Interviewer: The target is the ABM domain-containing protein, a bacterial protein.
Target sequence: MKWLEVIKLRSAGKDSPLLEELLLSIDKFNQRGLVEMKTFHHSALESDWSIHLHWESERPQQNGSSFGLRLAQAFKEFGLVDHSIWIEEEK
Starting antibody, heavy-chain then light-chain, each numbered straight through from its first residue: VH: QVHLQQSGAELMKPGASVKISCKATGYPIIYDDMEWVKQRPGHGLEWLGEINPYMGDTHYNEKFKGKATFTTDTSSNTAYMQLSSLTSEDSAVYYCSRLDDRKGDDYWGQGTSVTVSS VL: DIVMTQATPSIPVTPGESVSISCRSNKSPPPSSYYNFFYWFLQRPGQSPRLLIFRVSERHSGVPDRFSGSGSGTAFTLRISRVEAADVGIYFCLQAYDLPLTFGAGTKLELK

A model of the two together, with the target as the first chain:
């Protein structure tokens, strides 16, 4: 089945080479069932990012994939994180 | 530019253990699963299992559970497979492989021949 | 475990011929994982396997369009038009939609 995992970050102004490296490298990771990743910056707020993980797999048992939970935890080092799961609405 | 370089051929005695290395260049191994595959003449290709270097997860084929052990060293960008309690049935060519299904890429090591003498 | 069967172990061909190689699974894959994880590989003598087709029908970069993959459910086919001498080797199918990953036994393509 198809589902979307969204990680939103509002950085606490503690930008670092580590955060920038993580944001630039996310789409290089490959995980079983992960079809596509997209990273967005907010159109107006320089501190805000949205990472979309597009999955084609079984629904997660928790509020995120193991990979997404690990990424969200890594982003918490840099600011406020919101992490959510979205199920495609059928016609 | 991605290349997987495996360690050289091994001649082993029954009951011994061997550790095969697979050094990656051209990409950090943390980005993808590393697959391990066994090939014997007349037996085709058998999947031994995989390791995700970023997550640390392993998945072993039940047929080879306890036979093969996977580890990685991310600082040297190298994956390892140890084969234990060697028998003649372990005589084979062993490959490490990366399959990138999103980009439609694959990379295979050159293979490591393990020969277990009787 | 999913068993991938390549019923034909060897196919003799003349250069310029077209050939089809079949692969069949003994179980239908889970729907959500099926479409991403079916592959064809070629192994030439003395070489490692190399990818030809991924996701049932998508060609790996640099693979000529005379190679095509198709299939659904439990039945999969690799078609090779205008076979060349360089196409000689063993063709393996692989399913990666369920663990353990399993290969077909291979189909050897050889010149008559």
């Amino acid at each position: 089945m198809k589902w979307l995992e969204v990680i939103k970050l509002r950085s606490a102004g503690k930008d670092s080479p580590l955060l920038e490296e993580l944001l630039l490298s996310i789409d290089k990771f490959n995980q079983r069932g992960l079809v596509e990743m997209k990273t967005f910056h907010h159109s107006a707020l320089e501190s805000d990012w949205s990472i979309h993980l597009h999955w084609e797999s079984e629904r997660p048992q928790q509020n995120g994939s193991s990979f997404g939970l690990r990424l969200a935890q890594a982003f918490k080092e840099f600011g406020l994180v919101d992490h959510s799961i979205w199920i495609e609405e059928e016609k | 530019q991605v290349h997987l370089q495996q360690s050289g051929a091994e001649l082993m005695k029954p009951g011994a253990s061997v550790k095969i290395s697979c050094k990656a260049t051209g990409y950090p191994i943390i980005y993808d699963d590393m697959e391990w595959v066994k090939q014997r003449p007349g037996h085709g290709l058998e999947w031994l299992g995989e390791i995700n270097p970023y997550m640390g997860d392993t998945h072993y084929n039940e047929k080879f559970k306890g036979k093969a052990t996977f580890t990685t060293d991310t600082s040297s960008n190298t994956a390892y497979m140890q084969l234990s309690s060697l028998t003649s049935e372990d005589s084979a060519v062993y490959y490490c492989s990366r399959l990138d299904d999103r980009k439609g890429d694959d990379y295979w090591g050159q293979g490591t021949s393990v020969t277990v003498s009787s | 475990d999913i068993v991938m069967t390549q019923a034909t172990p060897s196919i003799p061909v003349t250069p310029g011929e077209s050939v089809s190689i079949s692969c069949r699974s003994n179980k239908s894959p889970p729907p959500s994982s099926y479409y991403n994880f079916f592959y064809w590989f070629l192994q030439r003598p003395g070489q490692s396997p190399r990818l030809l087709i991924f996701r049932v029908s998508e060609r790996h970069s640099g693979v000529p369009d005379r190679f095509s993959g198709s299939g659904s459910g439990t039945a999969f086919t690799l078609r090779i038009s205008r076979v060349e001498a360089a196409d000689v080797g063993i063709y393996f199918c692989l399913q990666a939609y369920d663990l353990p990953l399993t290969f077909g036994a291979g189909t050897k393509l050889e010149l008559k």
Every structure and every shift in binding discussed here is computed; none has been measured. The first candidate makes four heavy-chain swaps: Y31->F and D32->Y in CDR-H1, D101->R and R102->G in CDR-H3. What do the old residues do?

Designer: Heavy-chain Y31 packs against the target's K28 and F29 and shares a backbone-to-backbone hydrogen bond with its N30. D32 hydrogen-bonds and packs against N30, which D101 only approaches. R102's side chain bonds to the backbone of target D27 and F29 and lies against V35. The candidate is likely impaired relative to the template, by a large predicted margin. The model gives no reliable placement, so there are no new contacts to read. Glycine has no side chain to replace R102's, which may contribute, but four swaps together can't be separated.

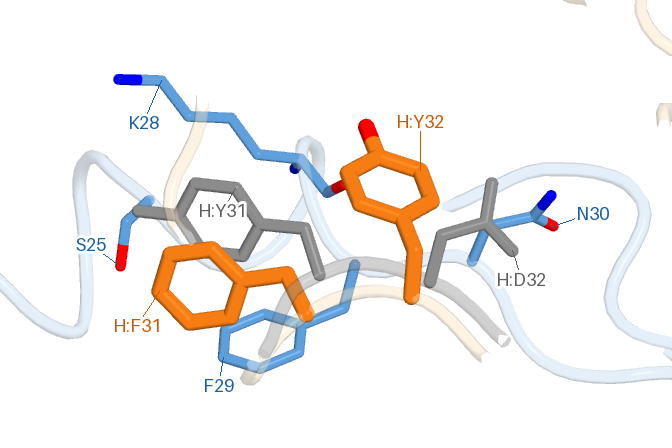
Heavy-chain Y31->F and D32->Y, laid onto the earlier design's pose, near target S25, K28, F29 and N30; old side chains gray, new ones orange, target residues blue. Only one of the repeated predictions is pictured each time, with dashes for its possible hydrogen bonds; the text counts only contacts that most of the models share.

Interviewer: So the starting design is still the template. Next, all in the heavy-chain: D33->W in CDR-H1, Y54->Q and M55->Q in CDR-H2, and R102->W in CDR-H3. Does this favour binding?

Designer: D33 sits near target R32 without real contact. Y54 packs on F29, F67 and R70, and its own backbone hydrogen-bonds to R70. M55 covers S66, F67 and R70, while R102 has the role just described. The prediction is that the set strongly disfavours binding. Again no dependable pose emerges. One plausible factor is that two glutamines are more polar than the tyrosine and methionine they replace beside target F67, though the tryptophans could matter as much.

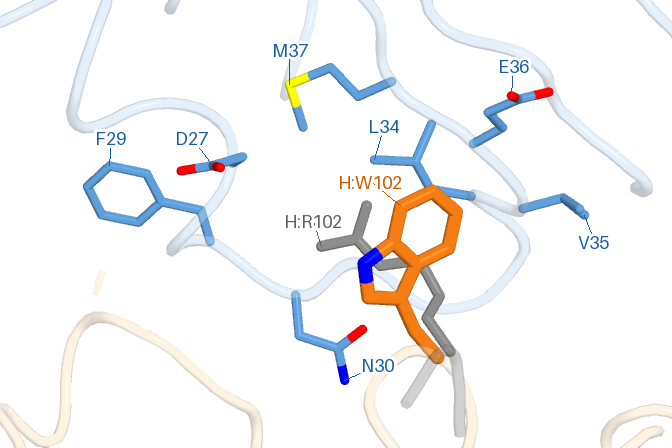
Heavy-chain R102->W, with target D27, F29, N30, L34, V35, E36 and M37 drawn.

Interviewer: On the same template, heavy-chain Y31->V, D32->N and D101->E come with light-chain L99->F, in CDR-L3. Tighter, looser or the same?

Designer: Y31, D32 and D101 are as before, on target K28, F29 and N30, and light-chain L99 only brushes R32. Looser, by the prediction, and plainly so. The pose is too uncertain to compare contacts. Valine offers less surface than tyrosine against F29, which may hurt, but the set doesn't isolate it.

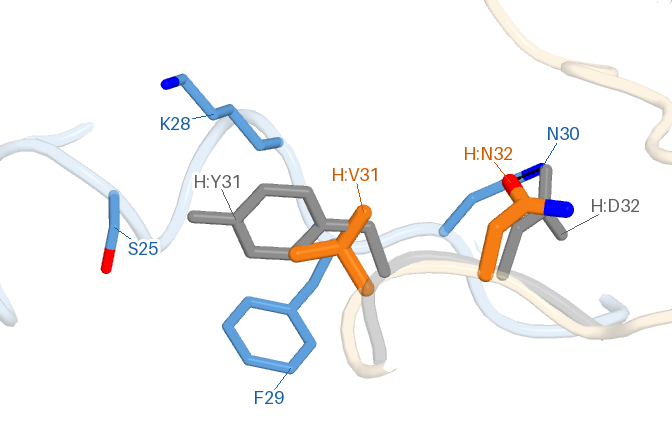
Heavy-chain Y31->V and D32->N, with target S25, K28, F29 and N30 drawn.

Interviewer: The template hasn't moved. Now a heavy-chain pair: Y54->K in CDR-H2 and D100->N in CDR-H3.

Designer: Y54 is the residue resting on target F29, F67 and R70; D100 merely comes near N30. The pair is likely much impaired relative to the template, as modelled. No trustworthy pose comes back. Lysine is not aromatic, and it brings positive charge towards the target's R70, so repulsion is a reasonable inference.

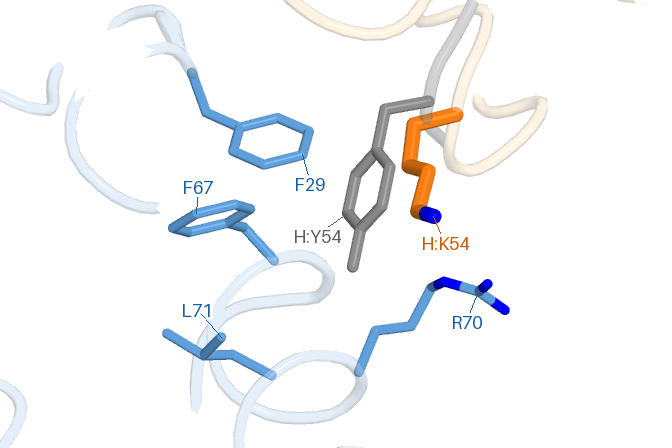
Heavy-chain Y54->K, with target F29, F67, R70 and L71 drawn.

Interviewer: A single light-chain swap now, S32->V in CDR-L1. Does it favour or disfavour binding?

Designer: S32's side chain hydrogen-bonds to the backbone of target M1 and packs on M1. The predicted answer is neither: binding stays about the same, and the template stays put. V32 only grazes M1, E56 and S57, and light-chain N36 loses its hydrogen bond to E56. Valine can't form the serine's side-chain bond, yet the prediction hardly changes, so these contacts seem to count for little.

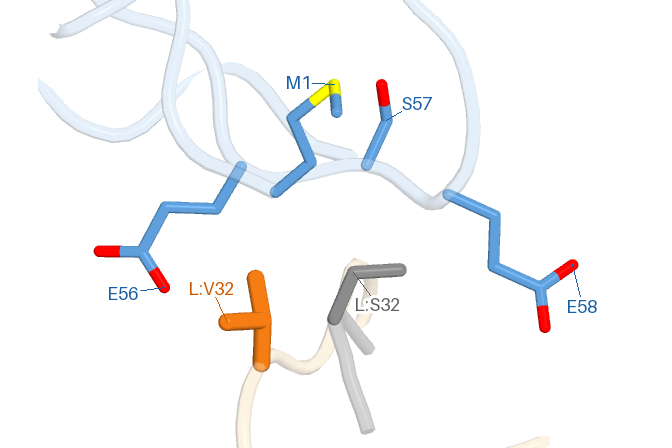
Light-chain S32->V, with target M1, E56, S57 and E58 drawn.

Interviewer: That position comes up again, as light-chain S32->G, together with heavy-chain D33->L in CDR-H1. Your verdict?

Designer: The old S32 holds M1, and the old D33 barely reaches target R32. Tighter, the model predicts, and this candidate becomes the template. L33 now packs on R32, while G32 only skims K2 and E56. Elsewhere, heavy-chain R102 gains a salt bridge with D27, light-chain F37 packs on V35, and light-chain R55 bonds to V35's backbone. Leucine's larger nonpolar side chain probably helps cover R32, but the two swaps arrive together.

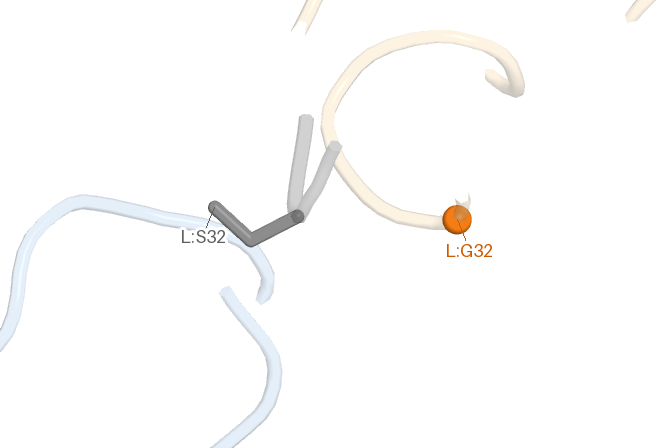
Light-chain S32->G, with the old binder laid onto the new pose; no target residue is close enough to be drawn.

Interviewer: Against this new template, light-chain N36->R in CDR-L1?

Designer: N36 hydrogen-bonds to target E56. The swap is likely comparable to the template in predicted binding, so it isn't carried forward. R36 does pack on E56 and form a salt bridge with it, as opposite charges should. But heavy-chain R102 no longer packs on L34, and light-chain R55 loses its bond to V35's backbone. Perhaps the gain and losses offset each other.

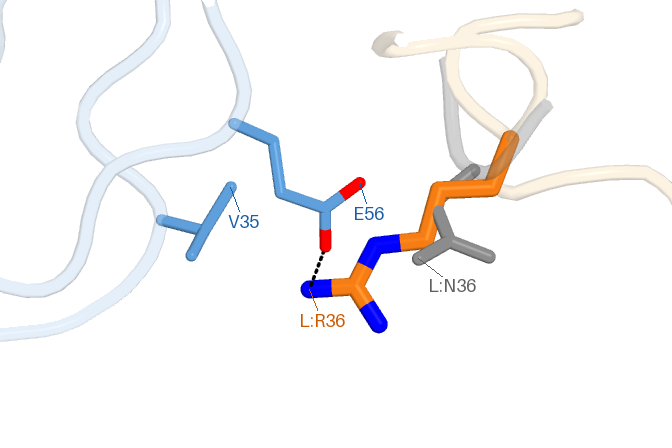
Light-chain N36->R, with target V35 and E56 drawn.

Interviewer: Next, heavy-chain Y31->T in CDR-H1 with light-chain Y34->R in CDR-L1. Which way does that push binding?

Designer: Heavy-chain Y31 has its usual place on target K28, F29 and N30. Light-chain Y34 packs on S57 and hydrogen-bonds to the backbone of E58. The pair is expected to disfavour binding, clearly, and the template stands. T31 keeps every listed contact, whereas R34 comes only loosely near K2 and E56, and heavy-chain R102 drops its salt bridge with D27. Losing the light-chain tyrosine's contacts may matter, but threonine's smaller size can't be ruled out.

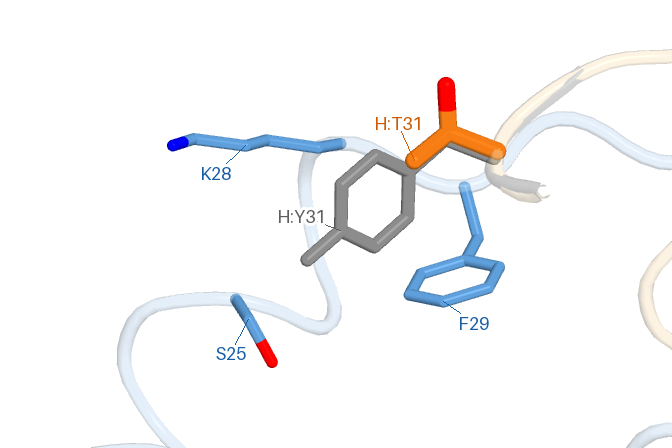
Heavy-chain Y31->T, with target S25, K28 and F29 drawn.

Interviewer: Heavy-chain L33->F, alongside light-chain N36->D. Tighter, looser or the same?

Designer: L33 packs on target R32, and N36 hydrogen-bonds to E56. Much looser, according to the prediction. F33 packs on both Q31 and R32, and heavy-chain I30 picks up F29. D36, though, holds nothing, and the bonds from heavy-chain R102 to D27 and light-chain R55 to V35 vanish. An aspartate facing E56 puts like charges together, a likely part of the trouble, though phenylalanine may share the blame.

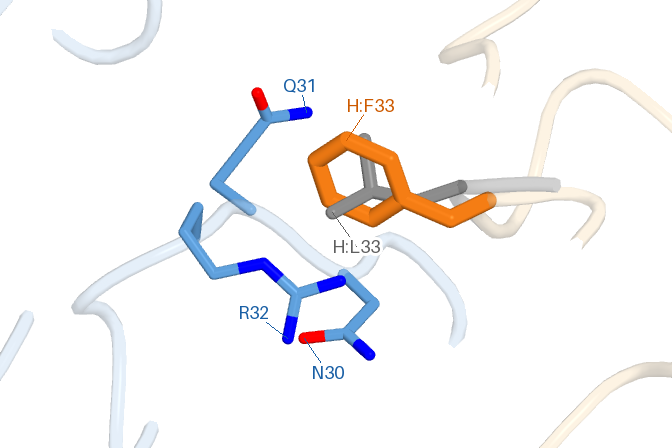
Heavy-chain L33->F, with target N30, Q31 and R32 drawn.

Interviewer: Four heavy-chain swaps on the unchanged template: D32->N in CDR-H1, M55->T in CDR-H2, and R102->I and K103->R in CDR-H3.

Designer: D32 bonds to and packs on target N30, and M55 covers S66, F67 and R70. R102 is busy: it reaches the backbone of D27 and F29, a salt bridge with D27, a hydrogen bond to N30, and packing on L34, V35 and M37. K103 also pairs with D27. The set is likely improved relative to the template, by prediction, and replaces it. N32 keeps D32's contacts, T55 keeps S66 and F67, and I102 packs only on N30. R103 takes over the side-chain bonds to the backbone of D27 and F29 and packs on K28. D57 gains a hydrogen bond to S66, and L99's backbone one to N30. D100 trades its hydrogen bond to N30 for packing, while light-chain N36 and R55 lose their bonds. Handing the arginine role from 102 to 103 may suit the site, but no single swap can claim the gain.

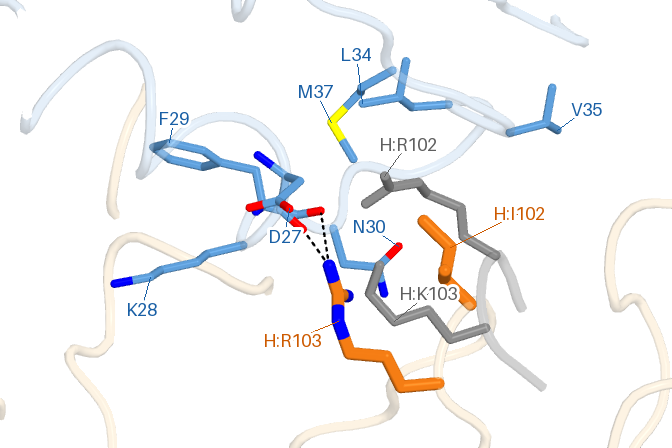
Heavy-chain R102->I and K103->R, with target D27, K28, F29, N30, L34, V35 and M37 drawn.

Interviewer: Now heavy-chain T55->D and R103->E on that template. Does this favour binding?

Designer: T55 packs on target S66 and F67; R103 holds the backbone of D27 and F29 and rests on K28. The pair is predicted to disfavour binding heavily. D55 actually gains bonds to S66 and F67's backbone and packs on R70. E103 touches nothing steadily, and D57, L99 and I102 lose their contacts with S66 and N30. Reversing the charge near target D27 is a likely cause, though T55->D came along too.

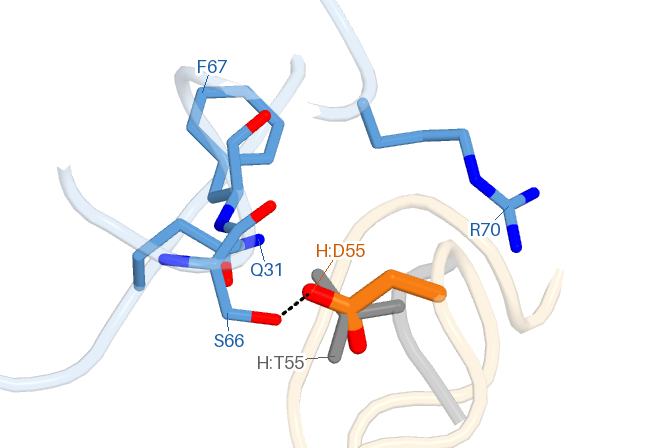
Heavy-chain T55->D, with target Q31, S66, F67 and R70 drawn.

Interviewer: A light-chain swap alone, A96->T in CDR-L3. Your verdict?

Designer: A96 barely meets target R32. Tighter, in the model's estimate, so the template moves on. T96 still barely meets R32. Light-chain Y34 now packs on E56, while heavy-chain I102 lets go of N30. The gain belongs to this swap, but the contacts don't really explain it.

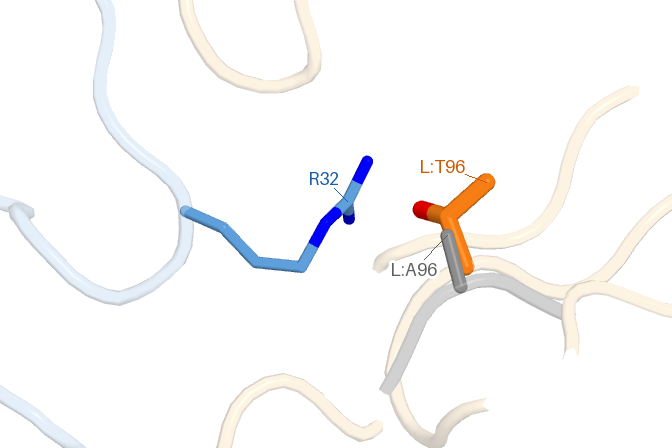
Light-chain A96->T, with target R32 drawn.

Interviewer: Another single swap, heavy-chain Y31->D in CDR-H1?

Designer: In this template Y31 packs on target S25, K28 and F29 and keeps its backbone bond with N30. The swap is likely far worse than the template, as computed. No reliable pose is found. Aspartate could in principle attract K28, but it lacks the aromatic surface that lies against F29, and that loss probably dominates.

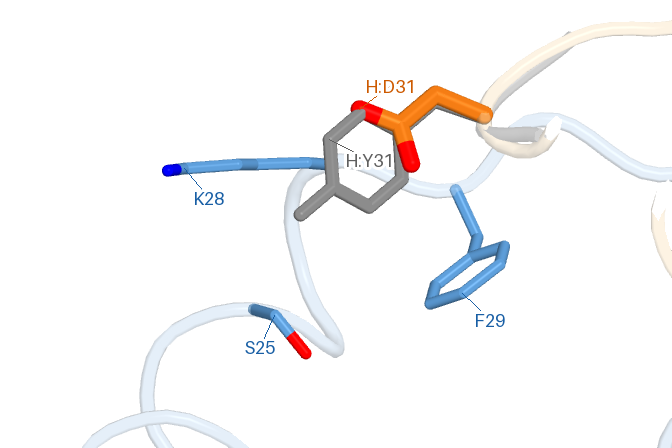
Heavy-chain Y31->D, laid onto the earlier design's pose, with target S25, K28 and F29 drawn.

Interviewer: And heavy-chain L33->T, also alone?

Designer: L33 is the leucine packed on target R32. The swap is predicted to disfavour binding, plainly. T33 barely nears N30, and heavy-chain D101 loses its salt bridge with R32. Threonine is smaller and more polar, so poorer cover over R32 is the likely reason.

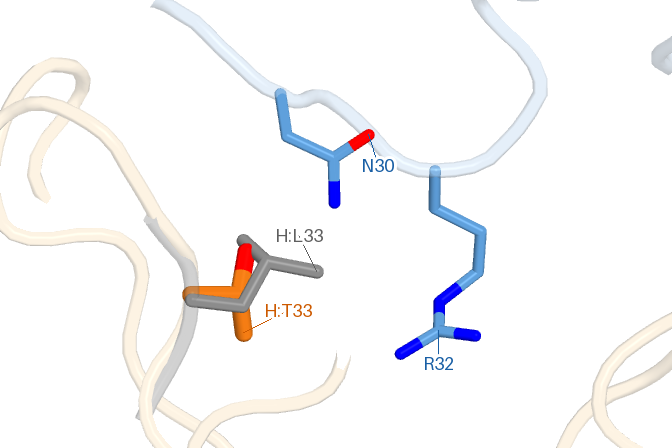
Heavy-chain L33->T, with target N30 and R32 drawn.

Interviewer: Same template, four swaps: heavy-chain Y54->F and T55->S in CDR-H2 and D101->P in CDR-H3, plus light-chain Y34->E in CDR-L1.

Designer: Y54 packs on target F29, F67 and R70 with a backbone bond to R70, T55 covers S66 and F67, D101 pairs with R32, and light-chain Y34 packs on V35 and E56. Much looser, the prediction says. F54 keeps its packing but not the backbone bond, which S55's backbone now makes. P101 and E34 hold nothing. Proline can't replace the lost charge pair, and glutamate is poorly matched to E56; either could contribute.

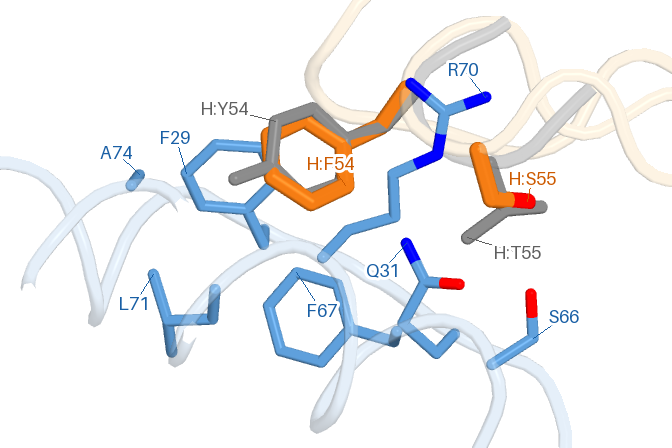
Heavy-chain Y54->F and T55->S, with target F29, Q31, S66, F67, R70, L71 and A74 drawn.

Interviewer: Which design stands as the best, then?

Designer: The one that gained light-chain A96->T, predicted to bind far better than the start.
Best design, heavy-chain then light-chain: VH: QVHLQQSGAELMKPGASVKISCKATGYPIIYNLMEWVKQRPGHGLEWLGEINPYTGDTHYNEKFKGKATFTTDTSSNTAYMQLSSLTSEDSAVYYCSRLDDIRGDDYWGQGTSVTVSS VL: DIVMTQATPSIPVTPGESVSISCRSNKSPPPGSYYNFFYWFLQRPGQSPRLLIFRVSERHSGVPDRFSGSGSGTAFTLRISRVEAADVGIYFCLQTYDLPLTFGAGTKLELK

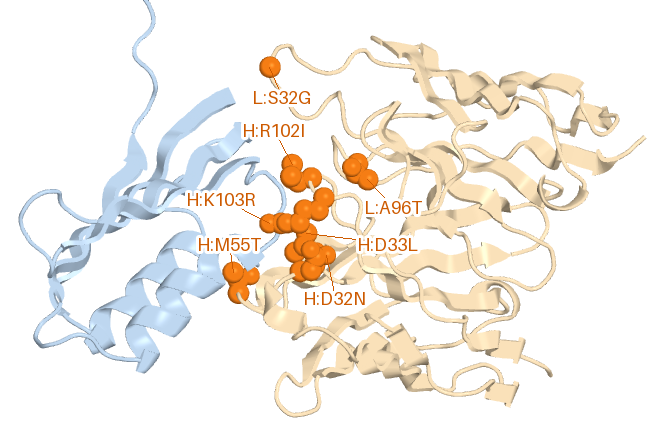
The whole final complex, target pale blue and binder pale orange, with side chains that differ from the start as orange spheres.

Interviewer: What does this target want from a binder?

Designer: The predictions favour aromatic cover over the target's F29, F67 and R70, from heavy-chain Y31 and Y54. Y31->D fails alone; the other swaps at both positions fail only in company, so they are weaker evidence. Target R32 appears to want acids around it, heavy-chain E35, E50 and D101, with a leucine at 33; threonine there is worse on its own. Heavy-chain N32 and N52 offer polar partners to N30 and Q31, though N32 also appears in a losing set.

At heavy-chain 103, an arginine reaching the backbone of D27 and F29 looks right, and an acid looks risky. Small, polar T55 sits in the best design, but its own effect is never isolated. On the light-chain, Y34 seems worth keeping against V35 and E56, and T96 helps for reasons unclear. Position 32 is tolerant, and 36 accepts asparagine or arginine, while an acid facing E56 is best avoided.